Researcher: The target is an acyltransferase from Odoribacter laneus: MKKFLKKIINSFIKWHYRECVTFIGENHKLYYSTKIHKTQDSEIVLHSNTRIHGLISCRFGGKVEMGPWSQLGPGSKILCSNSVSVGAYTAIAQNVTICDNNNHPVDPEFRRKMRLTPEGHEMRSWHYAENKPIVIGENVWVGENVRICKGVTIGDNSVIGACSVVTKDVPSNAIAAGNPARIVKTDIHLRKY

The starting design is a 63-residue minibinder: MSDSAQELVDSFRKNRDQGVKIIRQEYREEGGDASEAELLRLLDEVIDYLMDDDDDEDDDDDD

In silico complex, binder last:
Amino acid sequence: MKKFLKKIINSFIKWHYRECVTFIGENHKLYYSTKIHKTQDSEIVLHSNTRIHGLISCRFGGKVEMGPWSQLGPGSKILCSNSVSVGAYTAIAQNVTICDNNNHPVDPEFRRKMRLTPEGHEMRSWHYAENKPIVIGENVWVGENVRICKGVTIGDNSVIGACSVVTKDVPSNAIAAGNPARIVKTDIHLRKY
Amino acid sequence: MSDSAQELVDSFRKNRDQGVKIIRQEYREEGGDASEAELLRLLDEVIDYLMDDDDDEDDDDDD
């Protein structure tokens, strides 16, 4: 009974988000804690066997794409206004933030004007913040509590250590960790396990 | 109850015909069929389940 009810709930959640998400293939897993929204000019694509526990917010013409067998862990967020792509088999653990923008403009005068604008006005949104695409490759492991900043590319098979702040590209087959993250190990595909 | 669950409950209540269709389809995939009365009863069970915040989302998930 409990598993049957969960299947019904997953099917209804997919229906609920049918106008927000382009579902490609099958076996998408969504949960009652999942939250997905986009602006009309934005696009969110979930491929086969994706699991989305957290939040996907895609606004202002942004594009989010989650490759097959990838997952967004509990409490994790994708905040997109440009482009965020996640390759196949990539595991994004819990409480990760992937944000391709600065939320607010850096310019102090612009920020002052934003504070004087009524709440809910478009000027107060992160529409006016600098953004750059984020690309997370295939078979990447993003540890819990990581932040991935705008413009970052993480190469295939790489690992981002828990609690890291990734501000620069990480090559394929590497481990990066720290705040700011630094390359700790390379050529992890050549190691004996 | 979480904000996401409340949104789903509200959506489910607003779209009961769609809920019935989903439940019927899941029944057919299990090789069964159910009367409309049974489908409506299960619809209410789903709503009750969503309003119970005690459950872990990862628990007993589909393999």
């Amino acid at each position: 009974m409990k598993k049957f009810l969960k299947k019904i709930i997953n099917s209804f959640i997919k229906w609920h988000y049918r106008e927000c998400v382009t579902f490609i293939g099958e076996n998408h897993k969504l949960y009652y804690s999942t939250k997905i929204h986009k602006t009309q000019d934005s696009e969110i694509v979930l491929h086969s066997n994706t699991r989305i526990h957290g939040l996907i917010s895609c606004r202002f013409g942004g594009k989010v794409e989650m490759g097959p067998w990838s997952q967004l862990g509990p409490g994790s967020k994708i905040l997109c206004s440009n482009s965020v792509s996640v390759g196949a088999y990539t595991a994004i653990a819990q409480n990760v933030t992937i944000c391709d923008n600065n939320n607010h403009p850096v310019d102090p005068e612009f920020r002052r004007k934003m504070r004087l604008t009524p709440e809910g006005h478009e000027m107060r949104s992160w529409h006016y913040a600098e953004n750059k695409p984020i690309v997370i490759g295939e078979n990447v492991w993003v540890g819990e509590n990581v932040r991935i900043c705008k413009g970052v590319t993480i190469g295939d098979n790489s690992v981002i250590g828990a609690c890291s702040v990734v501000t620069k590209d990480v090559p394929s087959n590497a481990i990066a960790a720290g705040n700011p993250a630094r390359i700790v190990k390379t050529d992890i595909h050549l190691r004996k396990y | 109850m979480s904000d996401s669950a409340q949104e789903l409950v509200d959506s489910f209540r607003k779209n009961r015909d769609q809920g019935v269709k989903i439940i019927r389809q899941e029944y057919r995939e299990e090789g069964g069929d159910a009367s409309e009365a049974e489908l409506l009863r299960l619809l209410d069970e789903v709503i009750d389940y969503l309003m119970d915040d005690d459950d872990d989302e990862d628990d007993d998930d589909d393999d």

Where do they meet?

Modeller: Mainly along the target's N-terminal helical stretch, where F4, L5, I8, I9, F12, I13 and W15 offer a hydrophobic surface to the binder's three helices. The binder's acidic tail reaches the target loop at Y31, Y32 and S33. All structures and outcomes here are computed, not measured.

Researcher: Call the best design so far the template, and compare each mutant with it. What do E45L in helix 3 and E57A in the tail do?

Modeller: Computed binding stays about level, so neither is kept. E45 only grazes target M1 and L5, and leucine finds no lasting partner. Alanine gives up E57's hydrogen bonds to target Y32 and S33, while binder D61 reaches target R51, perhaps compensating.

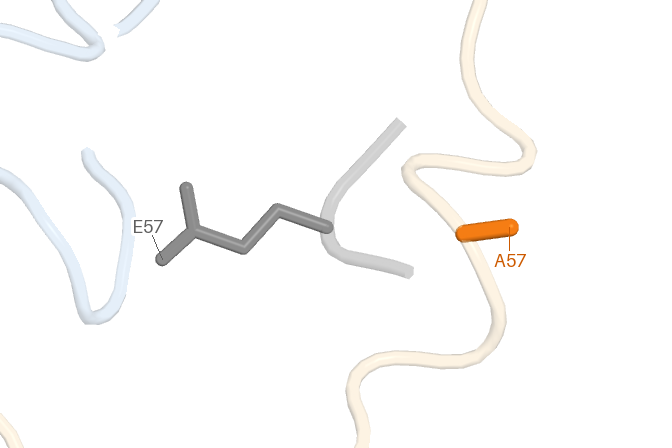
E57A, with the old binder overlaid on the new pose and no target residue near enough to draw; close-ups show old side chains gray, new ones orange and target residues blue. Throughout, dashed lines are the polar contacts of just the one model drawn; some don't hold up in repeat predictions, and the text doesn't count them.

Researcher: And L50M in helix 3 with D60S in the tail?

Modeller: Computed binding goes up, and this mutant becomes the template. Methionine keeps leucine's contact with target I9 but not Y32. D60 merely brushes target K6, whereas serine hydrogen-bonds to target R51. That bond may help, though binder E57 loses its backbone bonds and neither substitution is isolated.

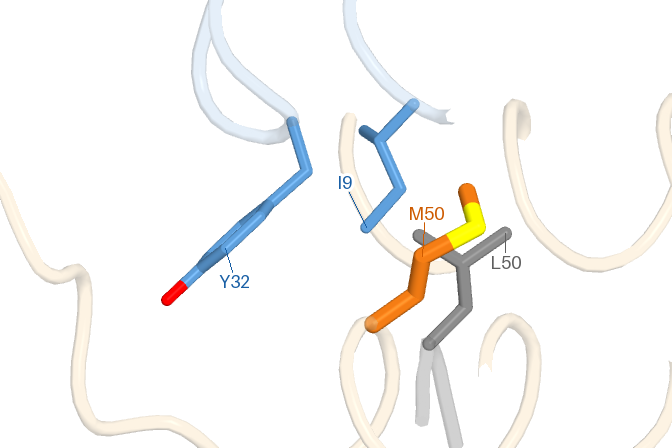
L50M beside target I9 and Y32.

Researcher: What about N15A, in the loop after helix 1, with I22M in helix 2?

Modeller: They are predicted to destabilize the complex greatly. Alanine keeps target W15 but loses F12. Methionine trades target I8 for W15, and binder E26 loses its hydrogen bond to target S11. Branched isoleucine may fit here better than flexible methionine, but either substitution could be responsible.

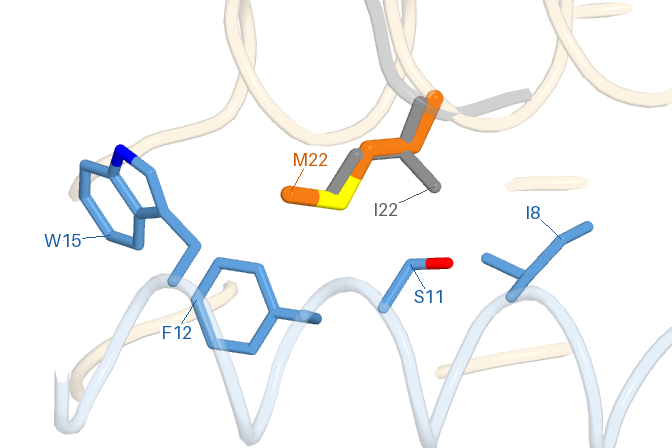
I22M among target I8, S11, F12 and W15.

Researcher: E7D in helix 1 with L42Y in helix 3?

Modeller: Computed binding hardly moves, and the template stays. The shorter aspartate drops the salt bridge to target K35 and just skims H16. Tyrosine loses leucine's contact with target F4. Neither contact seems essential.

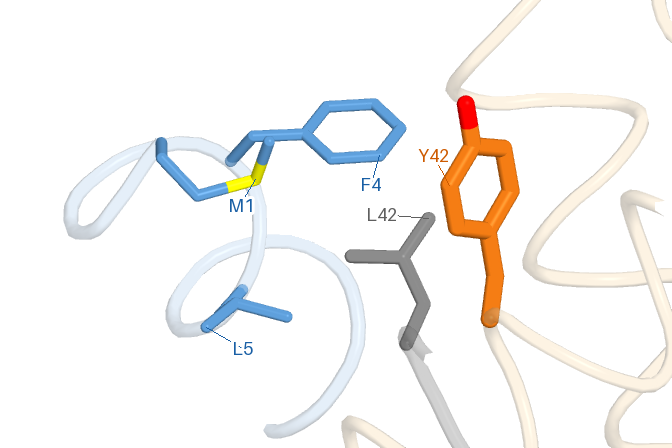
L42Y near target M1, F4 and L5.

Researcher: S4I in helix 1 with G32I in the loop after helix 2?

Modeller: This pair is predicted to stabilize the complex and is carried forward. Serine hydrogen-bonds to the backbone of target Y32 and S33; in a shifted pose, isoleucine nestles among target I13, H16, Y17 and Y32. Burying those surfaces plausibly outweighs the lost bonds and binder E7's lost salt bridge. Binder position 32 has no stable contact before or after, though it could contribute indirectly.

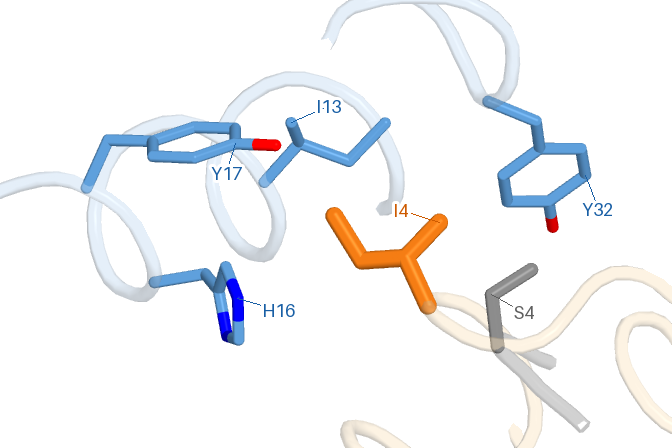
S4I with target I13, H16, Y17 and Y32, the old binder overlaid on the new pose.

Researcher: S2I at the N-terminus with E45M in helix 3?

Modeller: Computed binding goes down sharply. Methionine lies against target M1, which glutamate only grazes, but isoleucine loses serine's contact with target Y32. The pose shifts and binder I4 leaves target I13, H16 and Y17, probably the greater cost.

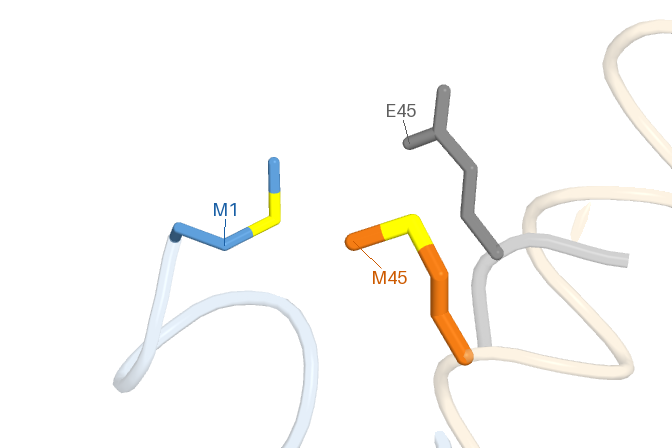
E45M beside target M1.

Researcher: S2D with L8M in helix 1?

Modeller: Computed binding goes down. Aspartate also loses target Y32. Methionine keeps leucine's contacts with target F12, I13 and H16 and adds Y17, but the pose shifts and binder I4 slides toward target S33 and K35. Regaining binder E7's salt bridge apparently cannot make up for that.

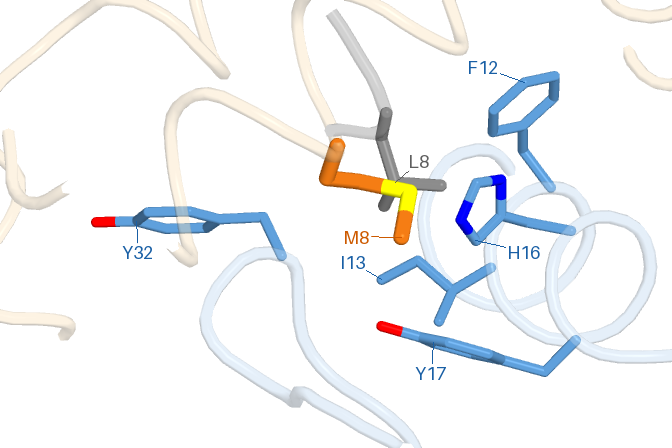
L8M with target F12, I13, H16, Y17 and Y32, the old binder overlaid on the new pose.

Researcher: A5M in helix 1 with Q18V in helix 2?

Modeller: They are predicted to destabilize the complex. Both positions keep their partners, target Y32 and W15 respectively, but binder I4 loses target Y32. The bulkier methionine may crowd its neighbour off that ring.

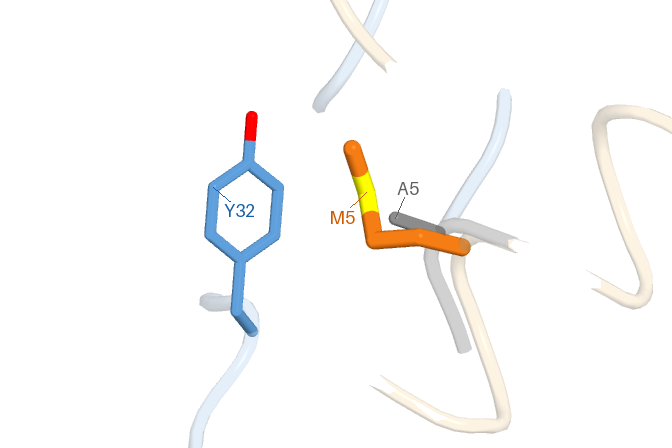
A5M against target Y32.

Researcher: Q18F and G19E, both in helix 2?

Modeller: Computed binding goes down steeply, and the binder cannot be placed reliably. In the template, Q18 rests on target W15 and G19 lies just within reach of target F12. A charged side chain may fit poorly there, but the new contacts are unknown.

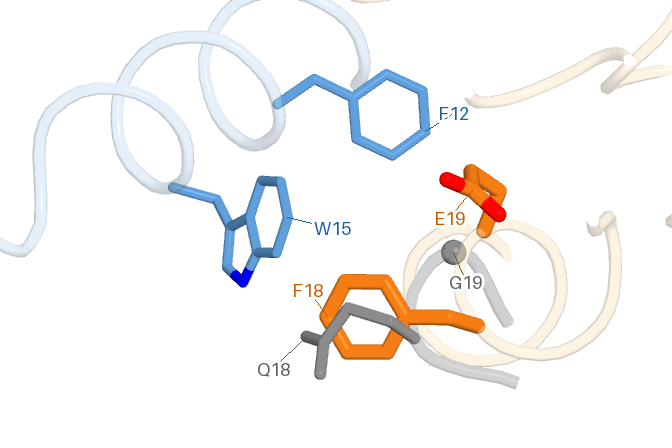
Q18F and G19E with target F12 and W15.

Researcher: S2R with D53S in the tail?

Modeller: The pair is predicted to destabilize the complex. Position 53 only brushes target Y32 either way. Arginine loses that tyrosine, and binder I4 again leaves target I13, H16 and Y17. Hydrophobic, acidic and basic replacements of S2 all share this pattern, suggesting that the small serine helps seat helix 1.

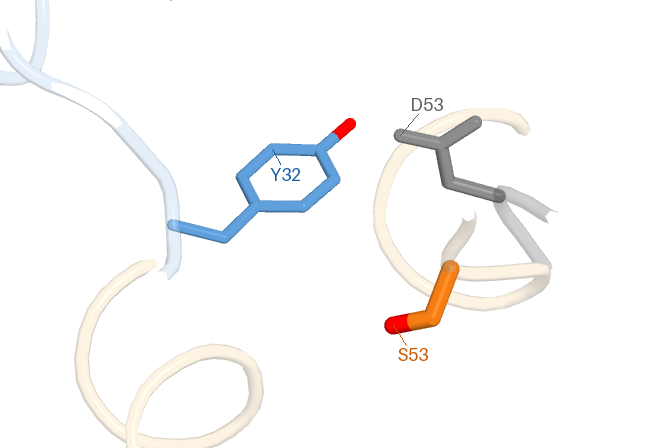
D53S near target Y32, the old binder overlaid on the new pose.

Researcher: E7Q in helix 1 with Y27A in helix 2?

Modeller: Computed binding goes up, making this the template. Glutamine keeps glutamate's contact with target H16, without the charge. Alanine largely gives up tyrosine's contact with target F4, while binder E57 regains its backbone bonds to target Y32 and S33. The local contacts do not explain the gain.

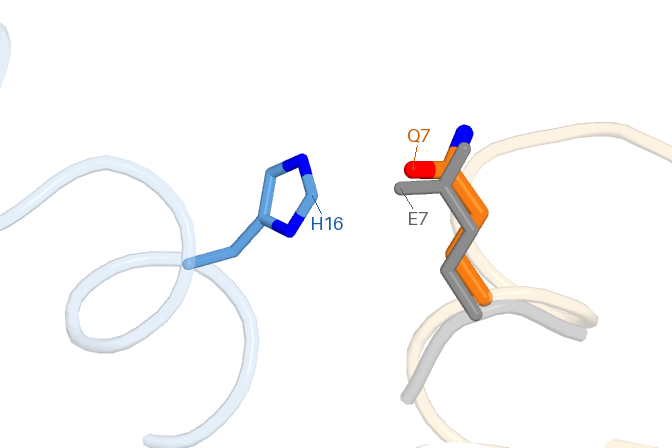
E7Q beside target H16.

Researcher: I22V and I23T in helix 2?

Modeller: A large destabilization is predicted. Valine retains target S11, F12 and W15, but threonine keeps only I8 and loses F12. Binder E26 also leaves target F4. A smaller, polar residue at 23 probably suits this hydrophobic patch poorly.

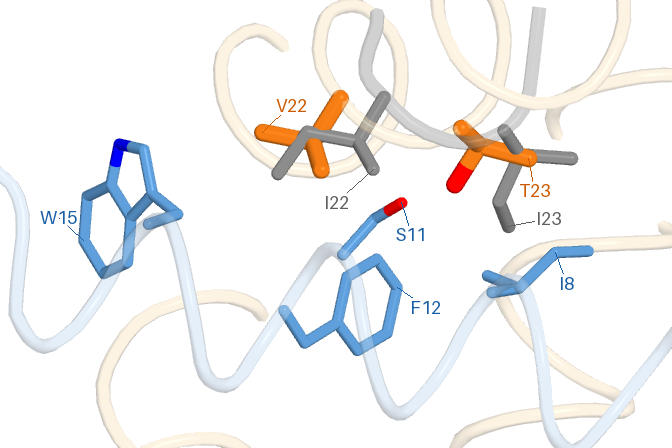
I22V and I23T among target I8, S11, F12 and W15.

Researcher: And I22V with S11T in helix 1?

Modeller: Computed binding is essentially unchanged, so the template stands. Threonine touches target W15 as serine does, and valine again keeps its partners. Valine thus looks tolerable, pointing to I23T as the main problem in the previous mutant.

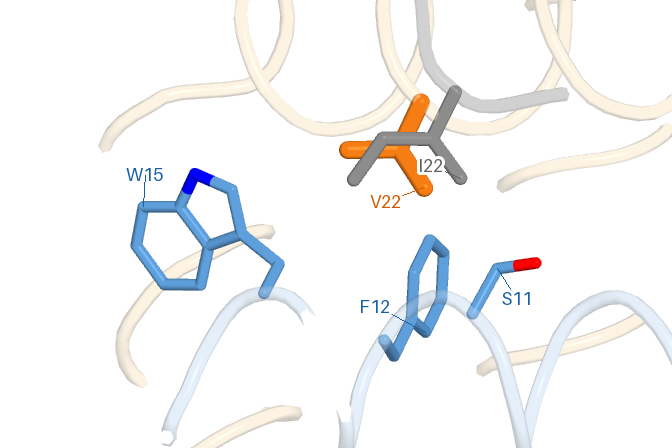
I22V with target S11, F12 and W15.

Researcher: A5M with E57L in the tail?

Modeller: Computed binding goes down. Methionine still meets target Y32. Leucine touches target K6, I9 and Y32, but its side chain cannot replace glutamate's hydrogen bonds to the loop backbone. Since the earlier E57A mutant holds level and both A5M mutants decline, methionine is the likelier cause, though never isolated.

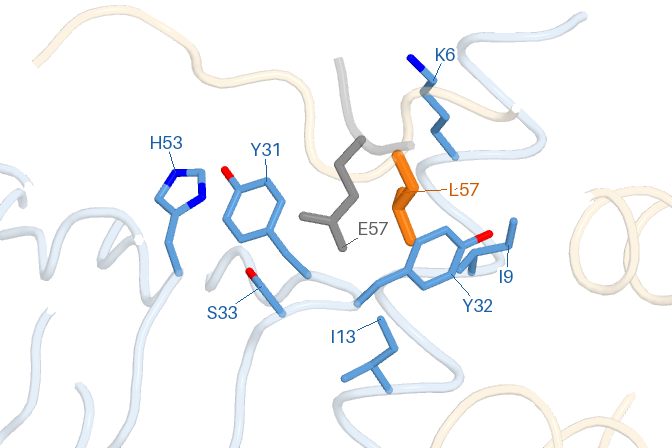
E57L with target K6, I9, I13, Y31, Y32, S33 and H53.

Researcher: G19K and E30L in helix 2?

Modeller: They are predicted to destabilize the complex severely, leaving no trustworthy pose. In the template, E30 touches target F4 and forms a salt bridge with K7, which leucine cannot do. Both charges at 19 now accompany a steep drop, so there may be little room beside target F12.

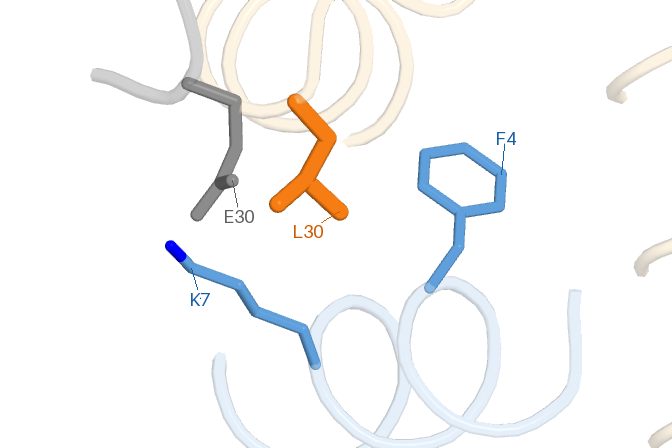
E30L with target F4 and K7.

Researcher: E26Q in helix 2 with D53A in the tail?

Modeller: Computed binding stays about the same, and neither is adopted. Glutamine keeps target F4, I8 and the hydrogen bond to S11, and adds K7, so the charge seems dispensable. Position 53 has no lasting contact either way. Binder E57 loses its backbone bonds without apparent cost.

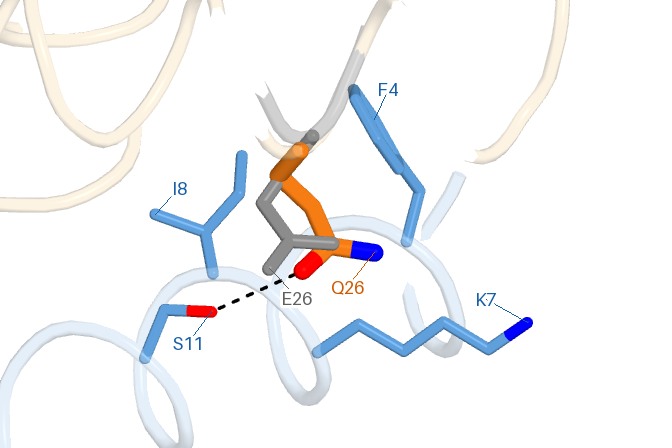
E26Q with target F4, K7, I8 and S11.

Researcher: Which design comes out best?

Modeller: The one carrying S4I, E7Q, Y27A, G32I, L50M and D60S. Its computed binding is far above the start's, with a confidently predicted interface: MSDIAQQLVDSFRKNRDQGVKIIRQEAREEGIDASEAELLRLLDEVIDYMMDDDDDEDDSDDD

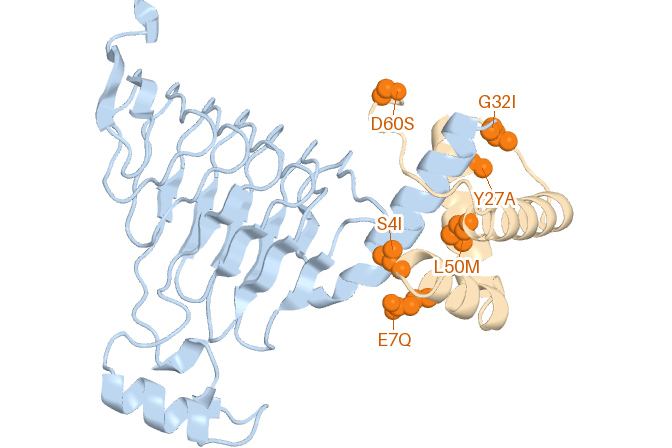
The final complex, target pale blue and binder pale orange, with side chains that differ from the start as orange spheres.

Researcher: What does this target want from a binder?

Modeller: The predictions favor hydrophobic cover for its helical stretch. Binder I4 and L8 fill the area around target I13 and H16. Binder F12, I22 and I23 cover target I8, F12 and W15, while L43, V46, Y49 and M50 add packing from helix 3. At the edge, they favor a hydrogen-bonding side chain at binder 26 for target S11, and the best design keeps an acid at 30 for target K7. The tail's contacts come and go, and seem secondary.

Although substitutions always come in pairs, the predictions favor keeping binder S2, A5 and G19 small. They argue against a polar residue at 23, charge at 19, and changes that pull I4 from its hydrophobic seat.